Interviewer: The target is a DUF5666 domain-containing protein from Lacibacter, possibly just one domain of it.

Target sequence: MKPLFIPLLISFLFLGLTSRSQSVTEKDFRLMIDGKIYSDTVNLITVSDLLKMKTVTVNFTWINVKSLVIYYQPAFCEASIQRCTTNILCNDAKDLTKKMKPGDIVGISADEAVNRQGVKVYIKEVFFRIK

Starting nanobody, numbered sequentially along its chain: QVQLQESGGGLVQAGGSLRLSCAASGRNFRIAFMGWYRQAPGKERELVATIFSQGIANYADSVRGRFTIARDNAKNTVYLQMNSLNPEDTAVYYCNAYAVNKETFSVDDYWGQGTQVTVSS

Backbone model:
């Protein structure tokens, strides 16, 4: 019977489980790279392994990544960006990655991602430090 | 469409401390990362520190262990705590940010006007 749904939700909150409501918001979206979710803190990686990365998706399959932006922060130079026009890491981004040195930071983000209604959504970036 | 405002610069004696702040303002943006650069007279601009949205920080070797960068995402503000200052730290300090427009998803970099830090011996 549906009248008890709201009381069960309140009871669940007292147990701490309902504080994690089943509704999905933008803060729940995570990028996946070749099906893997990376830490939302530092991710250490070699240039070789970073170059093997291909496909960027989201942990909710109805979110469609249309394009990418890659942030490149060298230790001693100004930061730069590279865009890819699909959810596949492009050759221009790989060319930038090849120039990275230990300690440099690379960020990977969705430049555009949309839900089922075609509404643009926001997904937190993934950051790597080159080892 | 994003404005960066530095504050907290000034004159300090060697061995002293300063705390710089940089506040980002504007509409419909999210900061991907922020950082501090510095430029002494006659020298090229150089990286001091950067911090990303997840709190990952990077430091120039010359400031590592003396400077600490921190970020308040709710206020779109970055701080640079500068300890054990020496005369070689004298420079104009510039805030930099990469911001994402929430409506268009374009990404652009922005620079502040700079704040002078002078360390006297």
């Amino acid at each position: 019977m549906k009248p008890l749904f709201i009381p069960l939700l309140i009871s669940f909150l007292f147990l701490g489980l309902t504080s994690r409501s089943q509704s999905v918001t933008e803060k729940d979206f995570r990028l996946m790279i070749d099906g893997k979710i990376y830490s939302d803190t530092v991710n250490l990686i070699t240039v070789s392994d970073l170059l093997k990365m291909k496909t960027v998706t989201v942990n909710f399959t109805w979110i469609n990544v249309k394009s990418l932006v890659i942030y490149y922060q060298p230790a001693f130079c100004e930061a730069s960006i590279q865009r890819c026009t699909t959810n596949i890491l492009c050759n221009d981004a790989k060319d930038l990655t090849k120039k990275m040195k230990p300690g440099d930071i690379v960020g990977i983000s969705a430049d555009e991602a949309v839900n089922r209604q075609g509404v643009k959504v926001y997904i937190k970036e993934v950051f790597f430090r080159i080892k | 469409q994003v404005q960066l405002q530095e504050s907290g610069g000034g004159l300090v004696q060697a061995g002293g401390s300063l705390r710089l702040s940089c506040a980002a303002s504007g509409r419909n943006f999210r900061i991907a990362f922020m950082g501090w650069y510095r430029q002494a007279p006659g020298k090229e601009r150089e990286l001091v520190a950067t911090i990303f949205s997840q709190g990952i920080a990077n430091y120039a070797d010359s400031v590592r262990g003396r400077f600490t960068i921190a970020r308040d995402n709710a206020k779109n503000t970055v701080y640079l705590q500068m300890n054990s200052l020496n005369p070689e730290d004298t420079a104009v300090y510039y805030c930099n940010a990469y911001a994402v427009n929430k409506e268009t998803f374009s990404v652009d970099d922005y620079w502040g006007q700079g704040t002078q830090v002078t360390v006297s011996s």

Designer: All structures and binding outcomes here are computer predictions, not measurements.

Interviewer: The first trial puts T50Y and I56Y into the nanobody's CDR2. What happens?

Designer: The pair is predicted to impair binding, so the starting design remains the incumbent. T50 rests against the target's Q73, and I56 against its V42 and F127. Tyrosines may be too bulky here, but the variant has no reliable docked position, so its contacts are unknown.

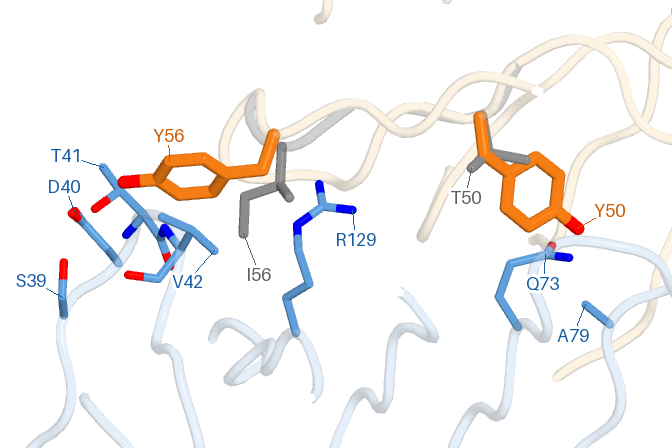
I56Y and T50Y, overlaid on the earlier pose near target V42 and Q73, with old side chains gray, new ones orange and target residues blue. Only one of the repeated predictions is pictured each time, with dashes for its possible hydrogen bonds; only those that persist from model to model count as bonds in the text.

Interviewer: What about Q54A alone, also in CDR2?

Designer: That is expected to be a weaker binder. Q54 hydrogen-bonds to the backbone of target E125 and lies against F127. Alanine lacks both the amide and the reach, a plausible explanation, although the variant's placement is uncertain.

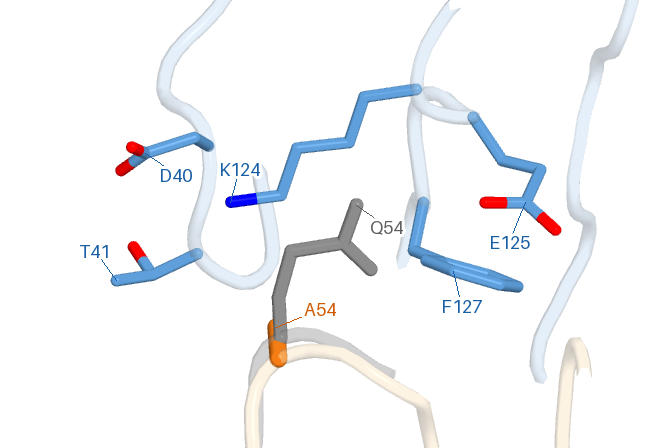
Q54A beside target E125 and F127.

Interviewer: And R30F in CDR1, together with F52V?

Designer: Together they are predicted to weaken binding. R30 forms a salt bridge with target E125 and touches Y122, while F52 sits against the target's Q73, I105 and F127. The variant gives up a positive charge and a broad ring, and doesn't dock convincingly. Either loss could matter.

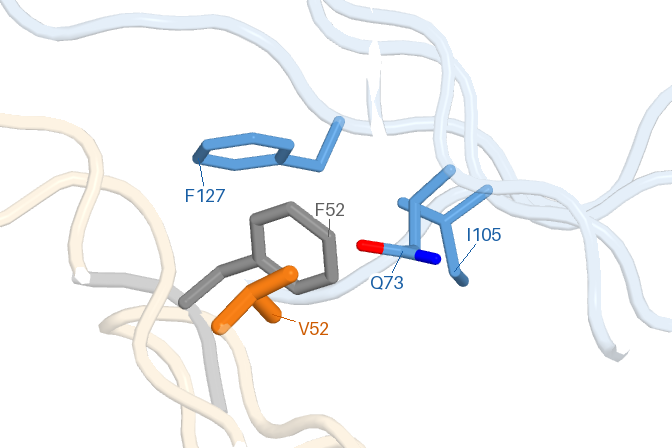
F52V with target Q73, I105 and F127.

Interviewer: How does R30Q fare by itself?

Designer: It is predicted to impair binding. Glutamine is still fairly long and polar, but it cannot form a salt bridge with target E125. I infer that arginine's charge or extra length helps, though there is no dependable pose to confirm it.

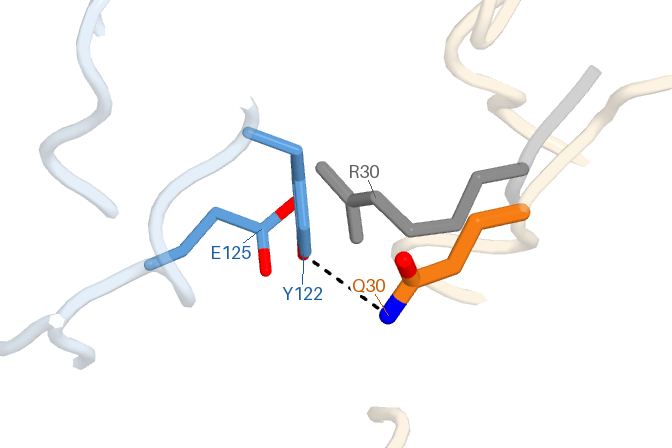
R30Q near target Y122 and E125.

Interviewer: Suppose F52M is combined with V107I in CDR3.

Designer: A weaker binder is expected. V107 packs against target V69 and I81, and its backbone hydrogen-bonds to R83. Both replacements stay hydrophobic, so shape may matter: methionine lacks F52's flat ring, and isoleucine needs more room than valine. With the docking unresolved, I can't separate their effects.

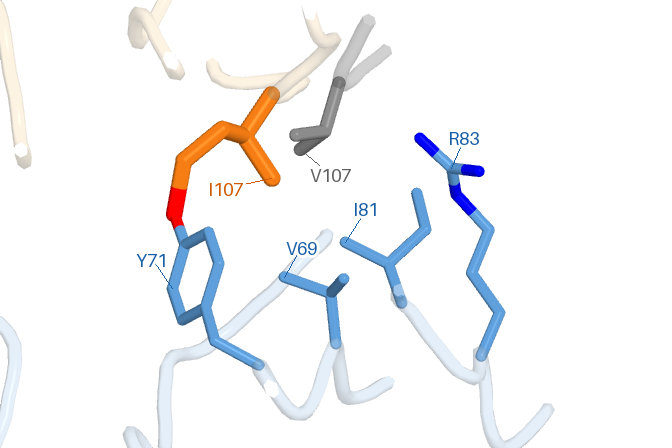
V107I among target V69, Y71, I81 and R83.

Interviewer: What do R30T and I56T do?

Designer: They are predicted to weaken binding, and the model can't place the variant with confidence. Threonine at 30 has no charge to offer target E125. At 56 it is branched like isoleucine but shorter and more polar, probably a poorer match for the target's V42 and F127.

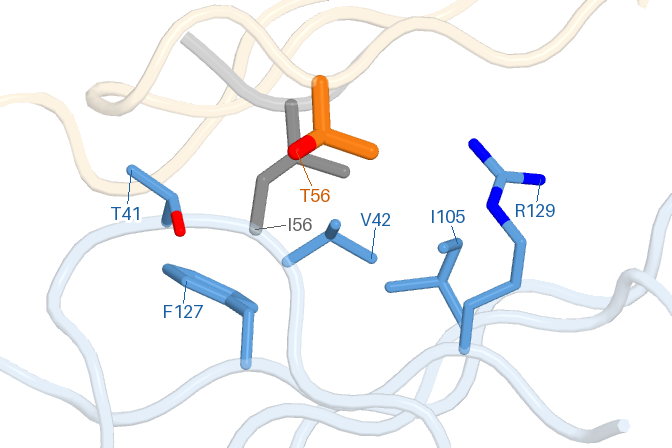
I56T near target V42 and F127.

Interviewer: This trial changes CDR3 with Y98F, F105V and V107M.

Designer: The combination is predicted to impair binding. Y98 packs against target A79 and I81 and hydrogen-bonds to the A79 backbone, while F105 touches the target's D111, K120 and V121. The mutations remove a hydroxyl, shrink a ring to a small branch, and lengthen the side chain facing target V69 and I81. No trustworthy pose shows which matters.

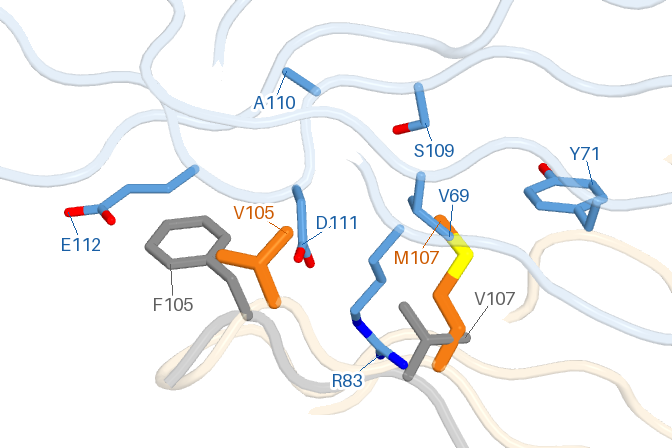
F105V and V107M near target V69, R83 and D111.

Interviewer: And R30W, Q54N and V107Y, across all three loops?

Designer: That variant is expected to be a weaker binder, so the starting design stays. Tryptophan drops the charge facing target E125, asparagine may fall short of that residue's backbone, and tyrosine may crowd target V69 and I81. These are inferences from the incumbent, since the variant's position is unclear.

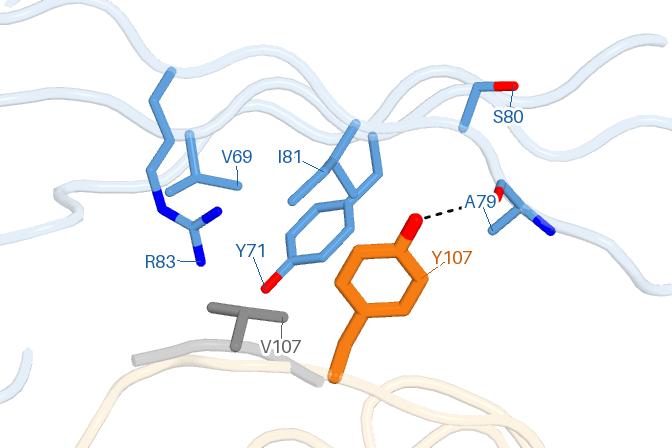
V107Y near target V69, I81 and R83.

Interviewer: What about A57T in CDR2, with Y98F and F105V?

Designer: This set is predicted to improve binding, and it becomes the incumbent. T57 keeps the backbone hydrogen bond to target R129. F98 loses its hydrogen bond but still packs against target A79 and I81. V105 retains the target's D111 and K120 and exchanges V121 for E112.

The contacts don't clearly explain the gain. The earlier trial with Y98F and F105V had V107M and lacked A57T, so methionine may have hurt there, threonine may help here, or both.

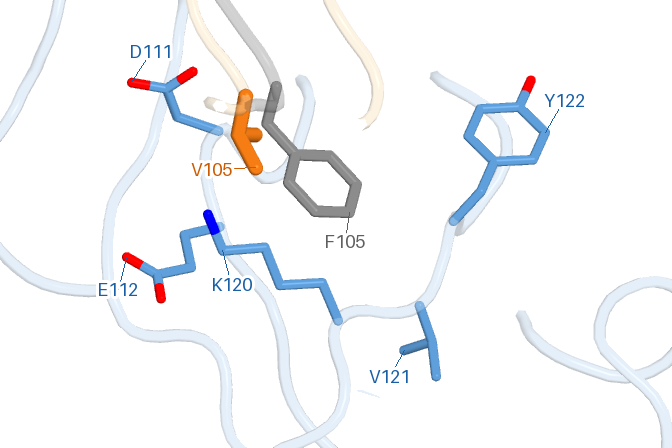
F105V beside target D111, E112, K120 and V121.

Interviewer: On that background, what follows from F52R and I56T?

Designer: They are predicted to weaken binding greatly. F52 and I56 both pack against target F127, with I105 beside the first and T41 and V42 beside the second. Bringing a charge and a hydroxyl to this largely hydrophobic patch probably disrupts the packing, though no credible pose emerges.

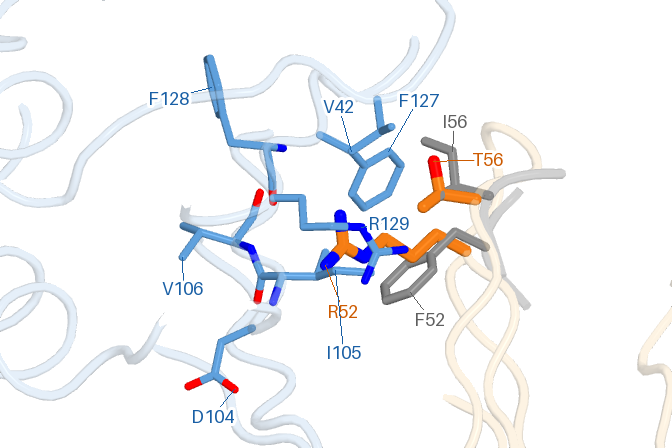
F52R and I56T, overlaid on the earlier pose near target V42, I105 and F127.

Interviewer: How about N58L in CDR2 and S106K in CDR3?

Designer: The result is expected to be a stronger binder, and both mutations carry forward. N58 only grazes the target, whereas L58 packs against its Q73 and A75. The nanobody's framework L47 also gains contact with A75. S106 brushes target R83, and K106 brushes both R83 and D111. Better nonpolar packing around A75 is a reasonable explanation, but the trial doesn't isolate leucine from lysine.

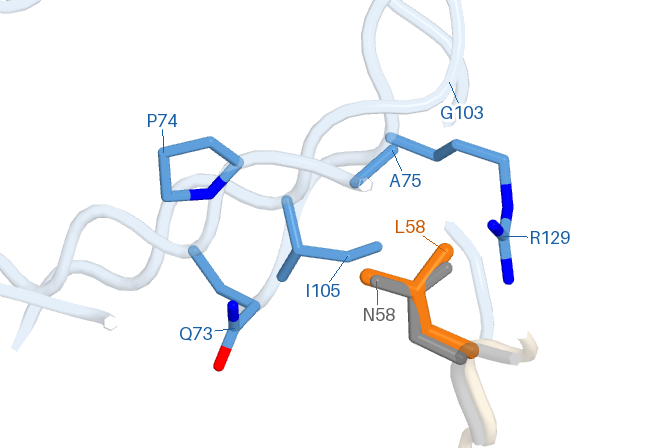
N58L beside target Q73, P74 and A75.

Interviewer: Now take S53E, I56Y and V107D.

Designer: A much weaker binder is expected, with no secure docking. S53 in CDR2 hydrogen-bonds to target E125, so glutamate would set like charges together. Aspartate at 107 would bring a charge against the target's V69, Y71 and I81, and tyrosine at 56 may crowd V42 and F127. Any of these could contribute.

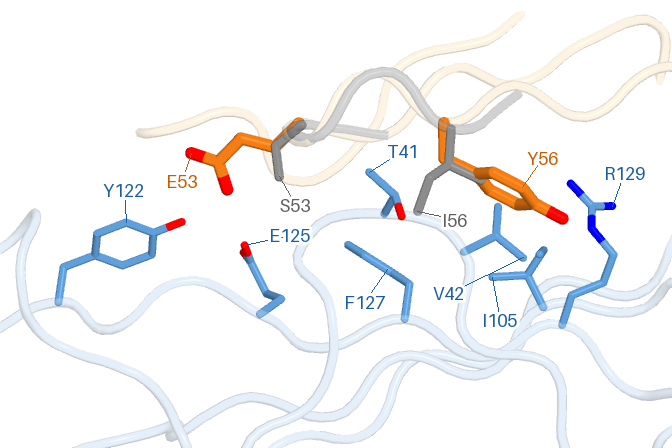
I56Y and S53E, overlaid on the earlier pose near target V42, E125 and F127.

Interviewer: What happens with R30E and F33Q in CDR1?

Designer: They are predicted to impair binding severely. Glutamate at 30 would turn attraction to target E125 into repulsion. Glutamine at 33 removes the ring that lies against the target's Y71 and A79. Both look unfavorable, but the variant can't be placed reliably.

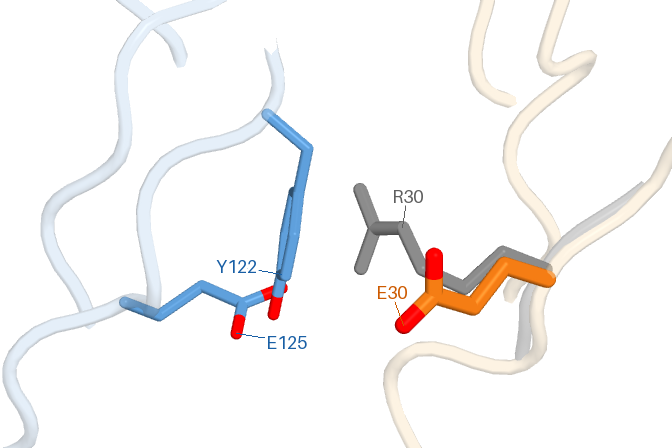
R30E, overlaid on the earlier pose near target Y122 and E125.

Interviewer: And A32V alone, in the same loop?

Designer: It is predicted to strengthen binding and joins the incumbent. A32 touches target Y71, and valine keeps that contact while also reaching E125, probably filling spare room. Elsewhere, L58 loses contact with target Q73, and V105 with D111. Because this is a single mutation, the net gain belongs to it.

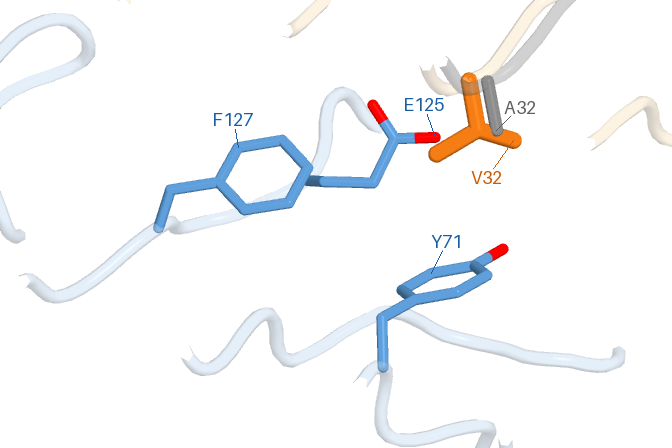
A32V with target Y71, E125 and F127.

Interviewer: What about N28T and R30Q in CDR1, plus Q54A?

Designer: These are predicted to weaken binding, so the incumbent stands. Position 28 has no steady target contact before or after. Q30 touches target Y122 just as R30 does, and A54 trades glutamine's packing against target D40 and F127 for T41. The nanobody's V100 and V105 also gain contact with target Y122, and its K102 forms a salt bridge with target E26, yet these don't compensate.

This incumbent already lacks R30's salt bridge and Q54's hydrogen bond to target E125, so those bonds can't be the whole reason the two residues are favored. Lost packing on F127 may contribute.

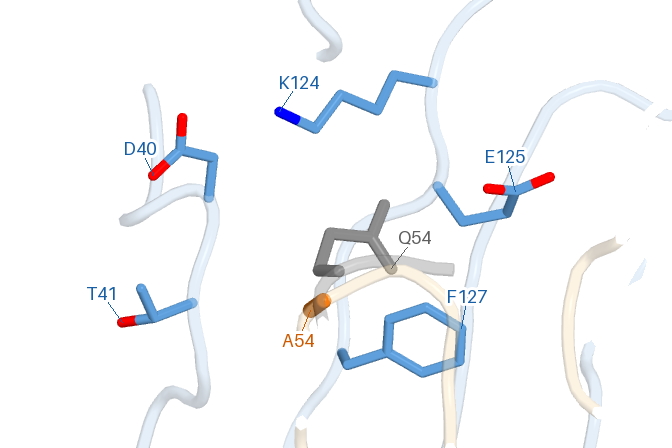
Q54A near target D40, T41 and F127.

Interviewer: Which design comes out best overall?

Designer: The one carrying A32V, A57T, N58L, Y98F, F105V and S106K. It is expected to be a much stronger binder than the start, although its modelled interface is only moderately confident.

Final sequence: QVQLQESGGGLVQAGGSLRLSCAASGRNFRIVFMGWYRQAPGKERELVATIFSQGITLYADSVRGRFTIARDNAKNTVYLQMNSLNPEDTAVYYCNAFAVNKETVKVDDYWGQGTQVTVSS

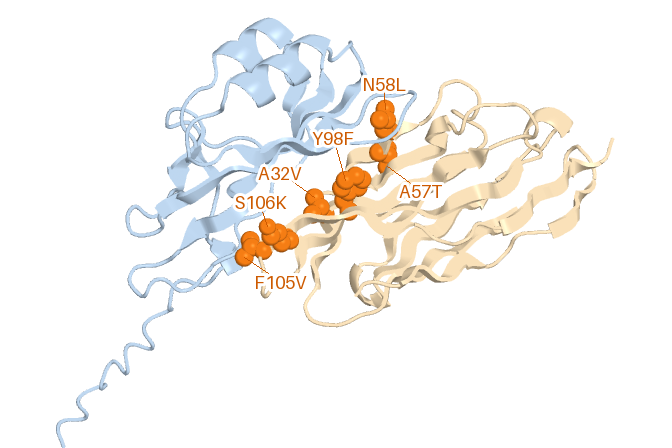
The final complex, with the target pale blue, the nanobody pale orange and side chains that differ from the start as orange spheres.

Interviewer: So what does this target want from a binder?

Designer: The predictions favor close-fitting hydrophobic side chains on its strands. F52 and I56 cover the patch around target V42, I105 and F127. V32, F33, F98 and V107 cover the one around target Y71, A79 and I81, and L47 and L58 meet target A75.

Around that packing, they favor arginine at 30 by target Y122, serine at 53 bonding to target E125, and glutamine at 54 against target F127. The backbones of T57 and V107 bond to the target's R129 and R83. The framework contributes too, though no trial varies it: Y37, R45 and W111 surround target E78, with R45 supplying a salt bridge.

They disfavor acidic residues facing target E125, polar or charged ones on the hydrophobic patches, and extra bulk at 50, 56 or 107. Most of those warnings come from combined mutations with uncertain poses. The clearest single-position lessons are to keep R30 and Q54 and to prefer valine over alanine at 32.